Designing a minibinder against cytidine deaminase

The surface this binder covers on cytidine deaminase is built mostly from loops, with a few helix and strand residues among them. One part is rich in aromatic side chains, while another offers methionine, valine and proline alongside charged residues. The binder, 79 residues long, lays two helices across both parts. All structures and binding effects described here are predicted by computation, and none has been measured in a laboratory.

Target sequence: MTHTNAQGDQVVTATAPADAAPRLPSDDVDWAALRTAATAAMRHAYAPYSSFPVGAAALTDDGRIVSGCNVENASYGVTLCAECSLVSQLHMTGGGKLVAFTCVDGDGATLMPCGRCRQLLFEHSTEGMLLETVSGIRTIDEVLPDAFGPRTLATYQQEH

Starting binder: GGHFNSPYMSAAEYMEFLQALRAFLLRWLQKIMNWMEEVLEAAGGNLSQEDEDKLAYLRAMAAETIEEIEEVEALMAAQ

Here is the predicted structure of the unmutated complex.
Amino acid sequence: MTHTNAQGDQVVTATAPADAAPRLPSDDVDWAALRTAATAAMRHAYAPYSSFPVGAAALTDDGRIVSGCNVENASYGVTLCAECSLVSQLHMTGGGKLVAFTCVDGDGATLMPCGRCRQLLFEHSTEGMLLETVSGIRTIDEVLPDAFGPRTLATYQQEH
Amino acid sequence: GGHFNSPYMSAAEYMEFLQALRAFLLRWLQKIMNWMEEVLEAAGGNLSQEDEDKLAYLRAMAAETIEEIEEVEALMAAQ
């Protein structure tokens, strides 16, 4: 099976039967490009309350890079994490799924997404989406083992 | 077909991840507490409305972080 990215290049994805999906090898991800995009996005952050800007970037299954930054609100519950605008950009630029993700702070240090944003990323990612984390490259499934969704629901019901 | 395999982590790997996440959340909480102390110190006893807005934001952020720590600790205890 092949896909064409936004630039017209043919992209080959290995599509397995419904109960298995291949993972993108970590070495095939240009993490430096993602960190550069995340840092650029961070410069647009609105963080007057914490003074803690955050940028995020991700690779899509058809080869695009999407990015986002945090936008704080005086009411904390309305604050938008960098992942929020990233997922919005994913859909505004053609949809699809995320296959690799990184997130940085103002010092260029890698961050862990908060619980809400891990669930948000889970919904919009391929199985086994790679994340750059403080403890190395991990999958979204590793950083959100209690995520609720069709895959998680089926596993939970079997165990109980 | 529909088999329950766990290709992602062993039980030991899951516990190691939870410990790493808990450690990160504790450091994050300490950073938030330090930011609140900096706001209070800079205000010198005269909190502006801007200072009060920052403190309210940071308290809410700390509360959410504490909830995440409690969730992780509950998952660790369930192992």

Each variant is made from the best design so far, and its swaps are kept only if it improves on that design.

Variant 1. Binder Pro7, a loop residue with no steady target contact, goes to Gln, and Phe24, which rests on target Met112 from the first helix, goes to Asp. The pair underperforms in silico, and no reliable binding arrangement emerges. A negative charge beside a nonpolar patch is a plausible cause, though the two swaps are not separated.

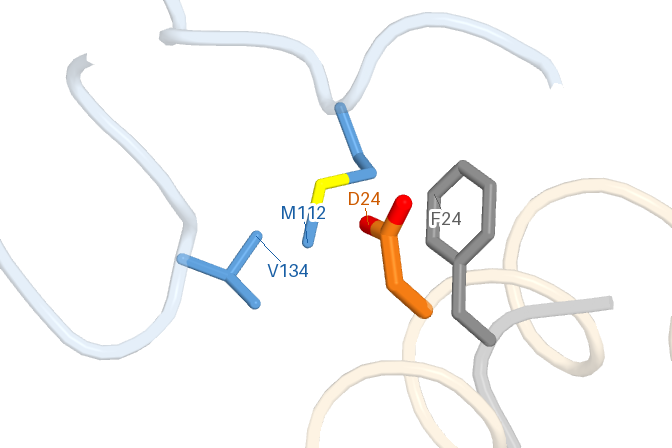
Binder Phe24 to Asp, with the old side chain in gray, the new one in orange and target Met112 and Val134 in blue. Each close-up shows one of several predicted models, with close polar atoms joined by dashes; the discussion ignores those that don't recur across predictions.

Variant 2. Phe4 to Ser changes a residue in the binder's opening loop that has no lasting contact with the target. Predicted affinity is about the same. Serine finds no partner either, which probably explains the indifference.

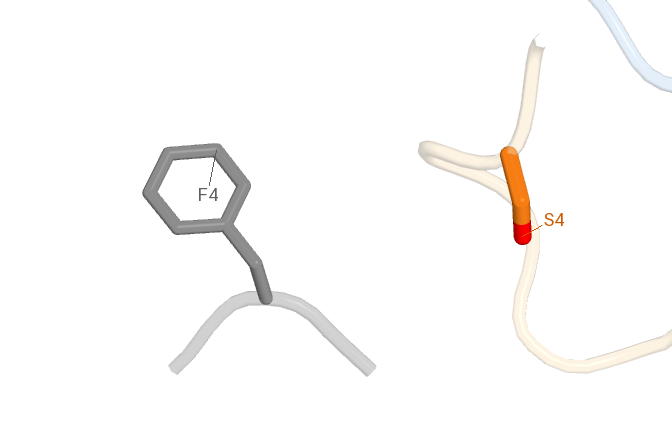
Binder Phe4 to Ser, with the old binder overlaid on the new pose and no target residue near enough to draw.

Variant 3. Binder Gly1, with no steady contact, goes to Tyr, and Leu75, which grazes target Asp146 from the second helix, goes to Asn. The combination is computed to be neutral. Tyr1 stays free, while Asn75 hydrogen-bonds to the backbone of target Pro145. That bond may only replace one the amide would make with water.

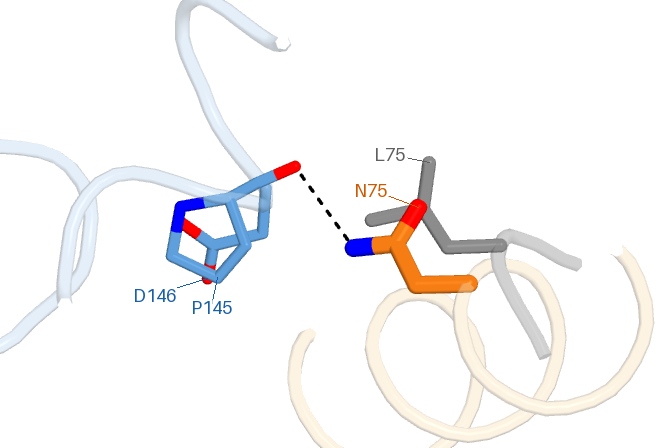
Binder Leu75 to Asn beside target Pro145 and Asp146.

Variant 4. The binder's unengaged Phe4 goes to His, and Phe24, lying against target Met112, goes to Ala. The variant performs on a par with the starting design in silico. His4 brushes target Pro145 and Asp146, and Ala24 only just reaches Val134. The binder shifts, and its Glu68 loses a salt bridge to target Arg118. These contacts do not explain why losing the ring is tolerated.

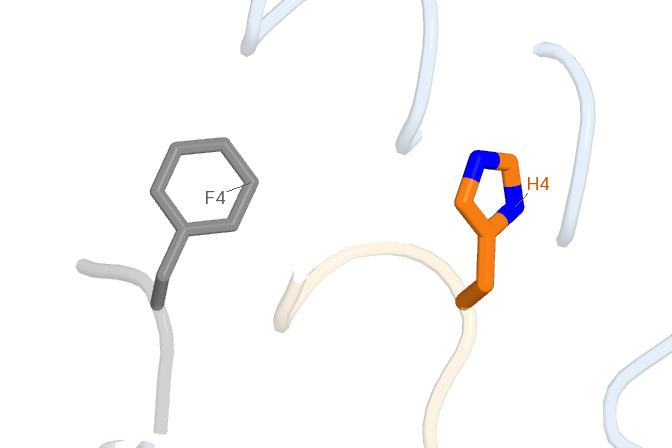
Binder Phe4 to His, with the old binder superimposed on the new pose and no target residue within drawing range.

Variant 5. Phe4 to His now comes alone, replacing the same unengaged binder ring. No real change in affinity is expected. The pose shifts again, but His4 holds no steady contact, suggesting that this side chain contributes little here.

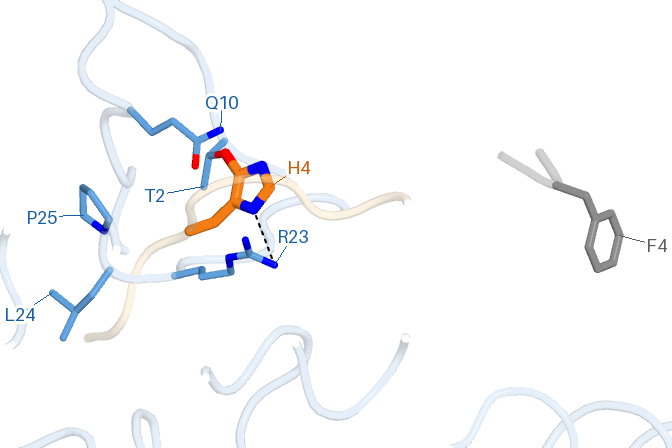
Binder Phe4 to His, with the old binder overlaid on the new pose, near target Thr2, Gln10, Arg23, Leu24 and Pro25.

Variant 6. Asp53 to Leu alters a residue in the binder's second helix that sits against target Tyr49. This swap is expected to enhance affinity and is carried forward. Leu53 meets the same tyrosine, and a hydrocarbon side chain probably suits that ring better than a carboxylate, which prefers water. Elsewhere, binder Lys31 gains a salt bridge to target Asp105, binder Tyr57 reaches target Ser50, and binder Trp35 moves from target Phe52 to Ser51.

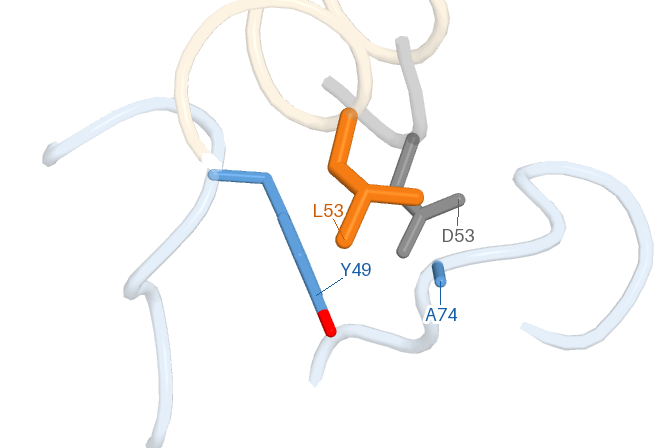
Binder Asp53 to Leu with target Tyr49 and Ala74.

Variant 7. Binder Tyr57, in the second helix, goes to His. The tyrosine nestles among target Tyr49, Ser50, Glu72, Asn73 and Tyr76 and hydrogen-bonds to Thr79. The swap is computed to be unfavorable. His57 still touches Tyr49, Glu72 and Tyr76 and bonds to the backbone of Asn73, but it loses Ser50 and Thr79. The smaller ring seems unable to span the site.

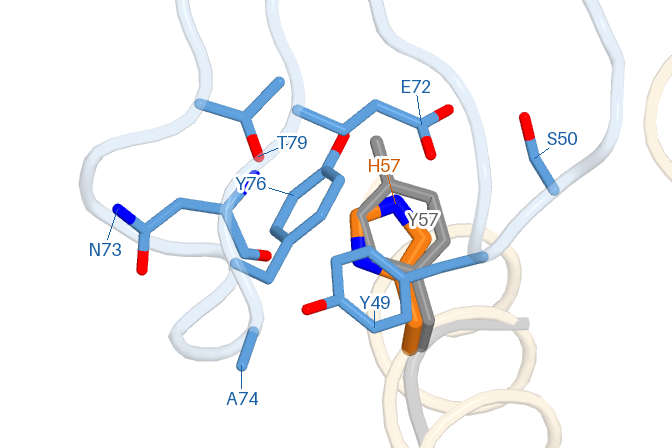
Binder Tyr57 to His among target Tyr49, Ser50, Glu72, Asn73, Tyr76 and Thr79.

Variant 8. Binder Tyr8 goes to Phe and Glu13 to Tyr. From the loop, Tyr8 hydrogen-bonds to target Glu127 and touches Asp141 and Glu142, while Glu13 skims target Arg138 from the first helix. The computed result is essentially unchanged. Phe8 lets go of the target, Tyr13 lies against Arg138 and Glu142, and in the shifted pose binder Trp35 regains target Phe52. Gains and losses may cancel.

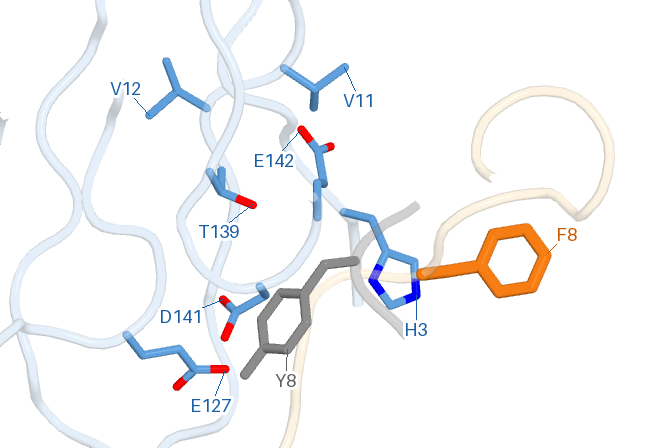
Binder Tyr8 to Phe, with target residues including Glu127, Asp141 and Glu142.

Variant 9. Glu64 to Gln removes the charge from a second-helix binder residue that touches and hydrogen-bonds to target Tyr76. Predicted affinity holds steady. Gln64 keeps both interactions, so this contact appears not to need a negative charge.

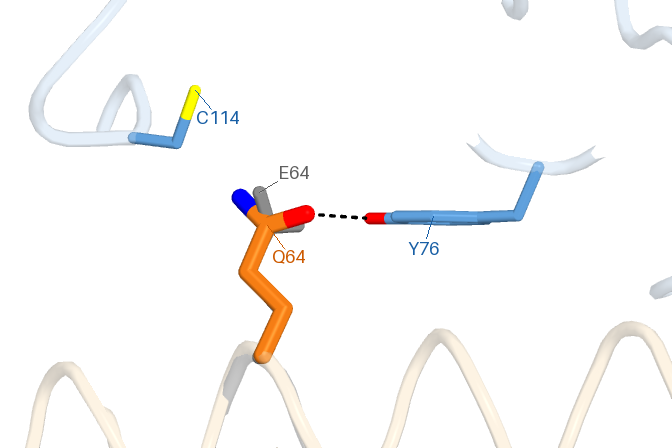
Binder Glu64 to Gln beside target Tyr76 and Cys114.

Variant 10. Binder Tyr57, seated among target Tyr49, Tyr76 and their neighbors, goes to Glu, and binder Ala60, also against Tyr76, goes to Val. This variant underperforms badly in silico, and the binder cannot be placed with confidence. Given the histidine result, trading the ring for a flexible acid is the likelier cause, although this pair alone cannot clear the valine.

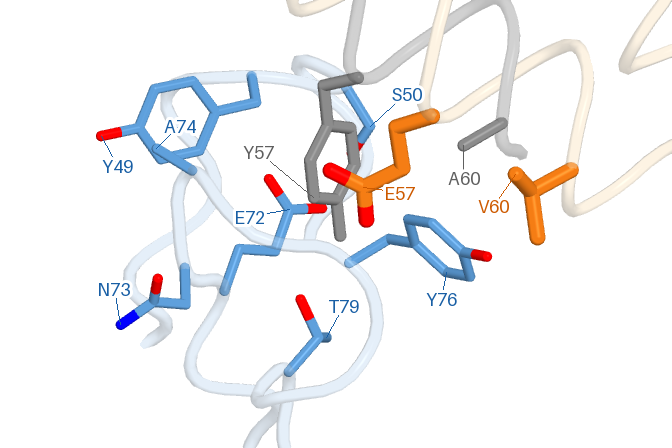
Binder Tyr57 to Glu and Ala60 to Val, with target residues including Tyr49, Tyr76 and Thr79.

Variant 11. Leu21 to Trp enlarges a first-helix binder residue that contacts target Met112. It outperforms the best design so far in silico and is kept alongside Leu53. Trp21 retains Met112 and extends to target Arg118 and Val143, so the broad indole probably covers surface that leucine leaves open. Binder Ser6 gains a hydrogen bond to target Glu142 and binder Glu71 a salt bridge to Arg118, while binder Tyr8 releases target Glu127 and Asp141.

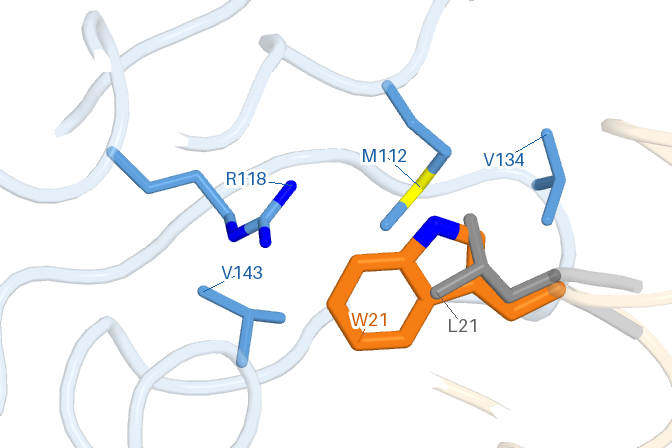
Binder Leu21 to Trp with target Met112, Arg118, Val134 and Val143.

Variant 12. Binder Tyr57, with its ring contacts and hydrogen bond to target Thr79, goes to Gly, and Glu64, bonded to target Tyr76, goes to Lys. Together they are expected to reduce affinity sharply. No dependable pose remains. Glycine would vacate the tyrosine's site and may loosen the helix, and the charge reversal could add to the damage.

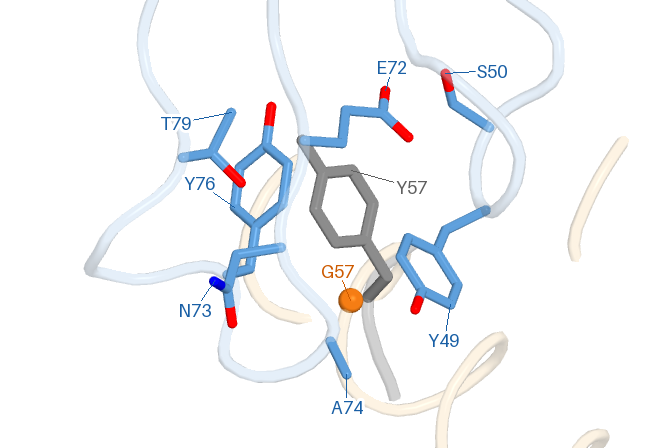
Binder Tyr57 to Gly, with target residues including Tyr49, Glu72, Tyr76 and Thr79.

Variant 13. Ala60 to Val is made by itself, at a binder position that rests on target Tyr76. The swap is neutral in silico. Val60 keeps that contact, although binder Glu64 loses its hydrogen bond to Tyr76 and binder Glu68 no longer touches target Cys114. This tolerance points to Tyr57 to Glu as the main problem in variant 10.

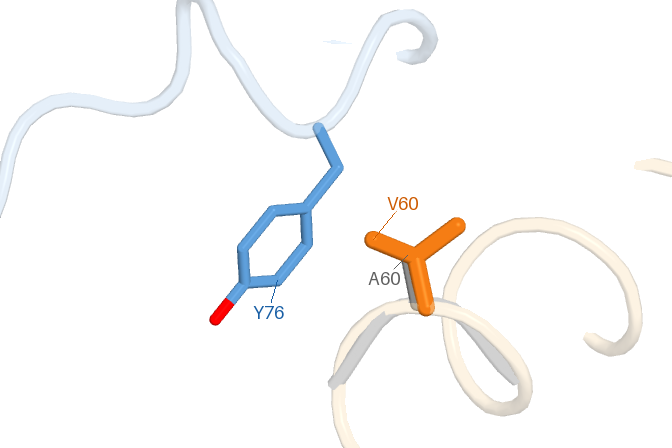
Binder Ala60 to Val next to target Tyr76.

Variant 14. Phe24 to Ile replaces a binder ring that now spans target Leu111, Met112 and Val134. The change is expected to reduce affinity. Ile24 reaches only Val134. Lost packing may contribute, but it is an incomplete explanation, since the smaller alanine is tolerated in variant 4, in an earlier design with a shifted pose.

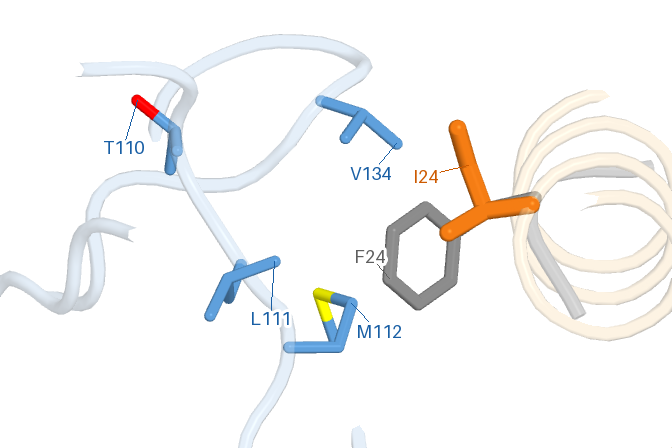
Binder Phe24 to Ile with target Thr110, Leu111, Met112 and Val134.

Variant 15. Binder Phe4, now touching target Glu142, goes to Arg, and Glu68 in the second helix goes to Pro. Glu68 contacts target Cys114, hydrogen-bonds to the backbone of Gly115 and forms a salt bridge with Arg118. The pair is computed to be unfavorable. Arg4 makes a salt bridge to target Asp146, but Pro68 holds nothing. Binder Met9 and Phe17 also lose target Arg138, and Phe17 loses Thr133. Proline is the likelier culprit, as it removes polar contacts and tends to distort helices.

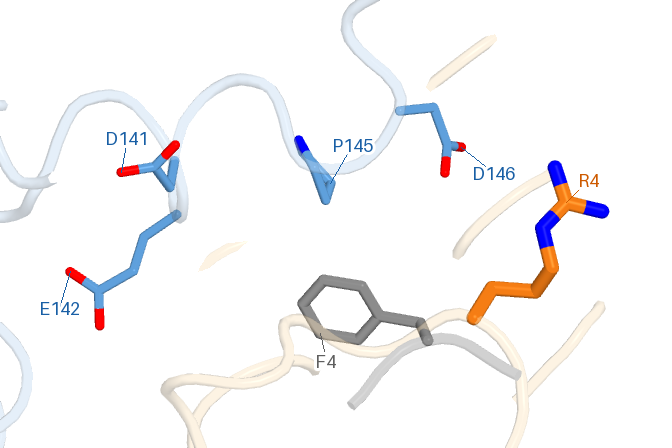
Binder Phe4 to Arg near target Asp141, Glu142, Pro145 and Asp146.

Variant 16. Tyr57 to Arg is a single swap at the binder position enclosed by target Tyr49, Ser50, Glu72, Asn73, Tyr76 and Thr79. It underperforms by a wide margin in silico, leaving no trustworthy pose. Even with Glu72 nearby, a long, positively charged side chain apparently cannot stand in for a rigid ring tipped with a hydroxyl.

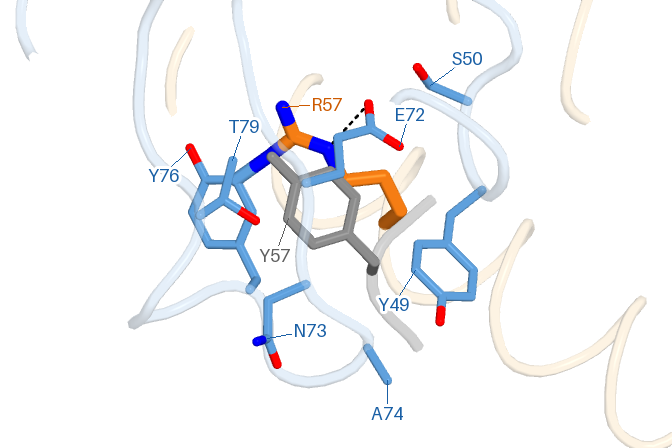
Binder Tyr57 to Arg, with target residues including Tyr49, Glu72, Tyr76 and Thr79.

Variant 17. Binder Trp35, in the first helix and now only grazing target Ser50, goes to Arg, and Glu64, bonded to target Tyr76, goes to Asp. The combination is computed to be favorable, and both swaps are kept. Arg35 hydrogen-bonds to the backbone of Ser50 and lies against target Phe52, while Asp64 preserves the bond and contact with Tyr76. The new contacts suggest that arginine suits this target loop, but neither swap is tested alone, so the credit stays with the pair.

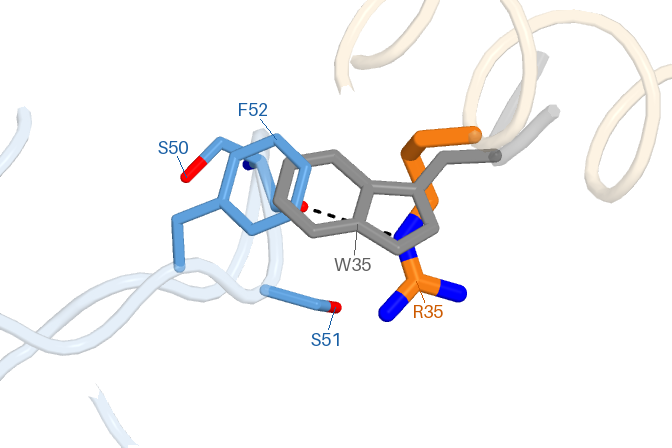
Binder Trp35 to Arg beside target Ser50, Ser51 and Phe52.

Variant 18. Binder Phe24, covering target Leu111, Met112 and Val134, goes to Gln, and Arg59, a second-helix residue with no steady contact, goes to Glu. In silico, the variant roughly matches the best design so far and is not kept. Gln24 touches Leu111 and Val134 and hydrogen-bonds to the target backbone at Thr110 and Met112. Binder Ala20 also reaches Val134, while Glu59 stays unengaged. The backbone bonds may compensate for the missing ring.

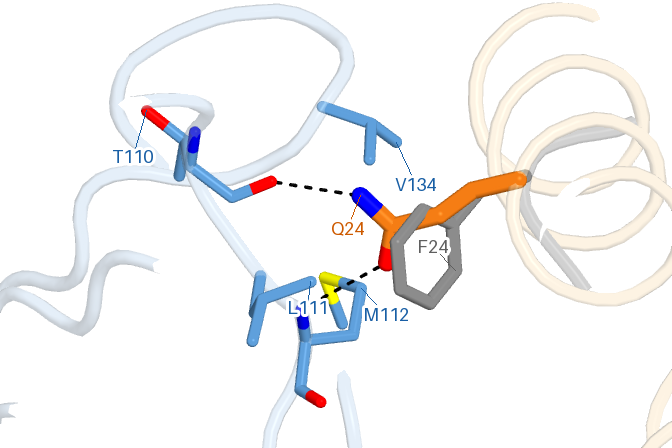
Binder Phe24 to Gln with target Thr110, Leu111, Met112 and Val134.

The best design overall is variant 17, which carries Leu21 to Trp, Trp35 to Arg, Asp53 to Leu and Glu64 to Asp. It far outperforms the starting design in silico, and its interface is predicted with confidence.

Final binder: GGHFNSPYMSAAEYMEFLQAWRAFLLRWLQKIMNRMEEVLEAAGGNLSQEDELKLAYLRAMAADTIEEIEEVEALMAAQ

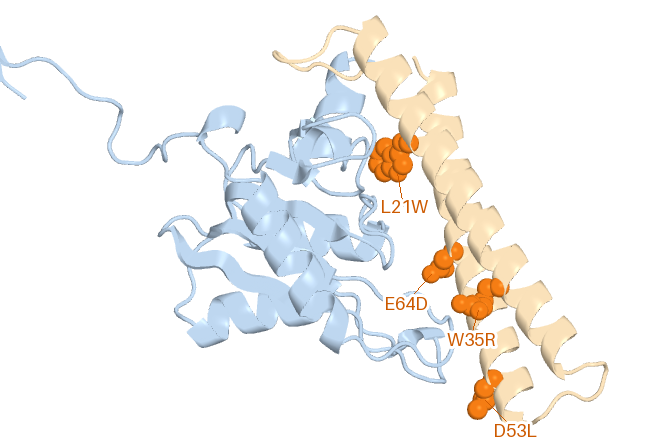
The final complex, with the target in pale blue, the binder in pale orange and side chains that differ from the start as orange spheres.

On the aromatic part of this target, the predictions favor tyrosine at binder position 57, packed among target Tyr49, Tyr76 and their neighbors and bonded to Thr79. Around it, they favor leucine at 53 against Tyr49, and arginine at 35 by target Ser50 and Phe52 together with aspartate at 64. Glutamate and glutamine at 64 can also hydrogen-bond to Tyr76, and position 60 accepts alanine or valine.

On the patch around target Met112, the predictions favor tryptophan at binder position 21, flanked by Phe17 and Phe24, with Glu68 retained to meet target Gly115 and Arg118. Position 24 tolerates glutamine or alanine in the pairings tried, and the swaps tried in the opening loop bring no predicted gain. The computed results argue against replacing Tyr57 or putting isoleucine at 24 and, less certainly because they come in paired swaps, against aspartate at 24 and proline at 68.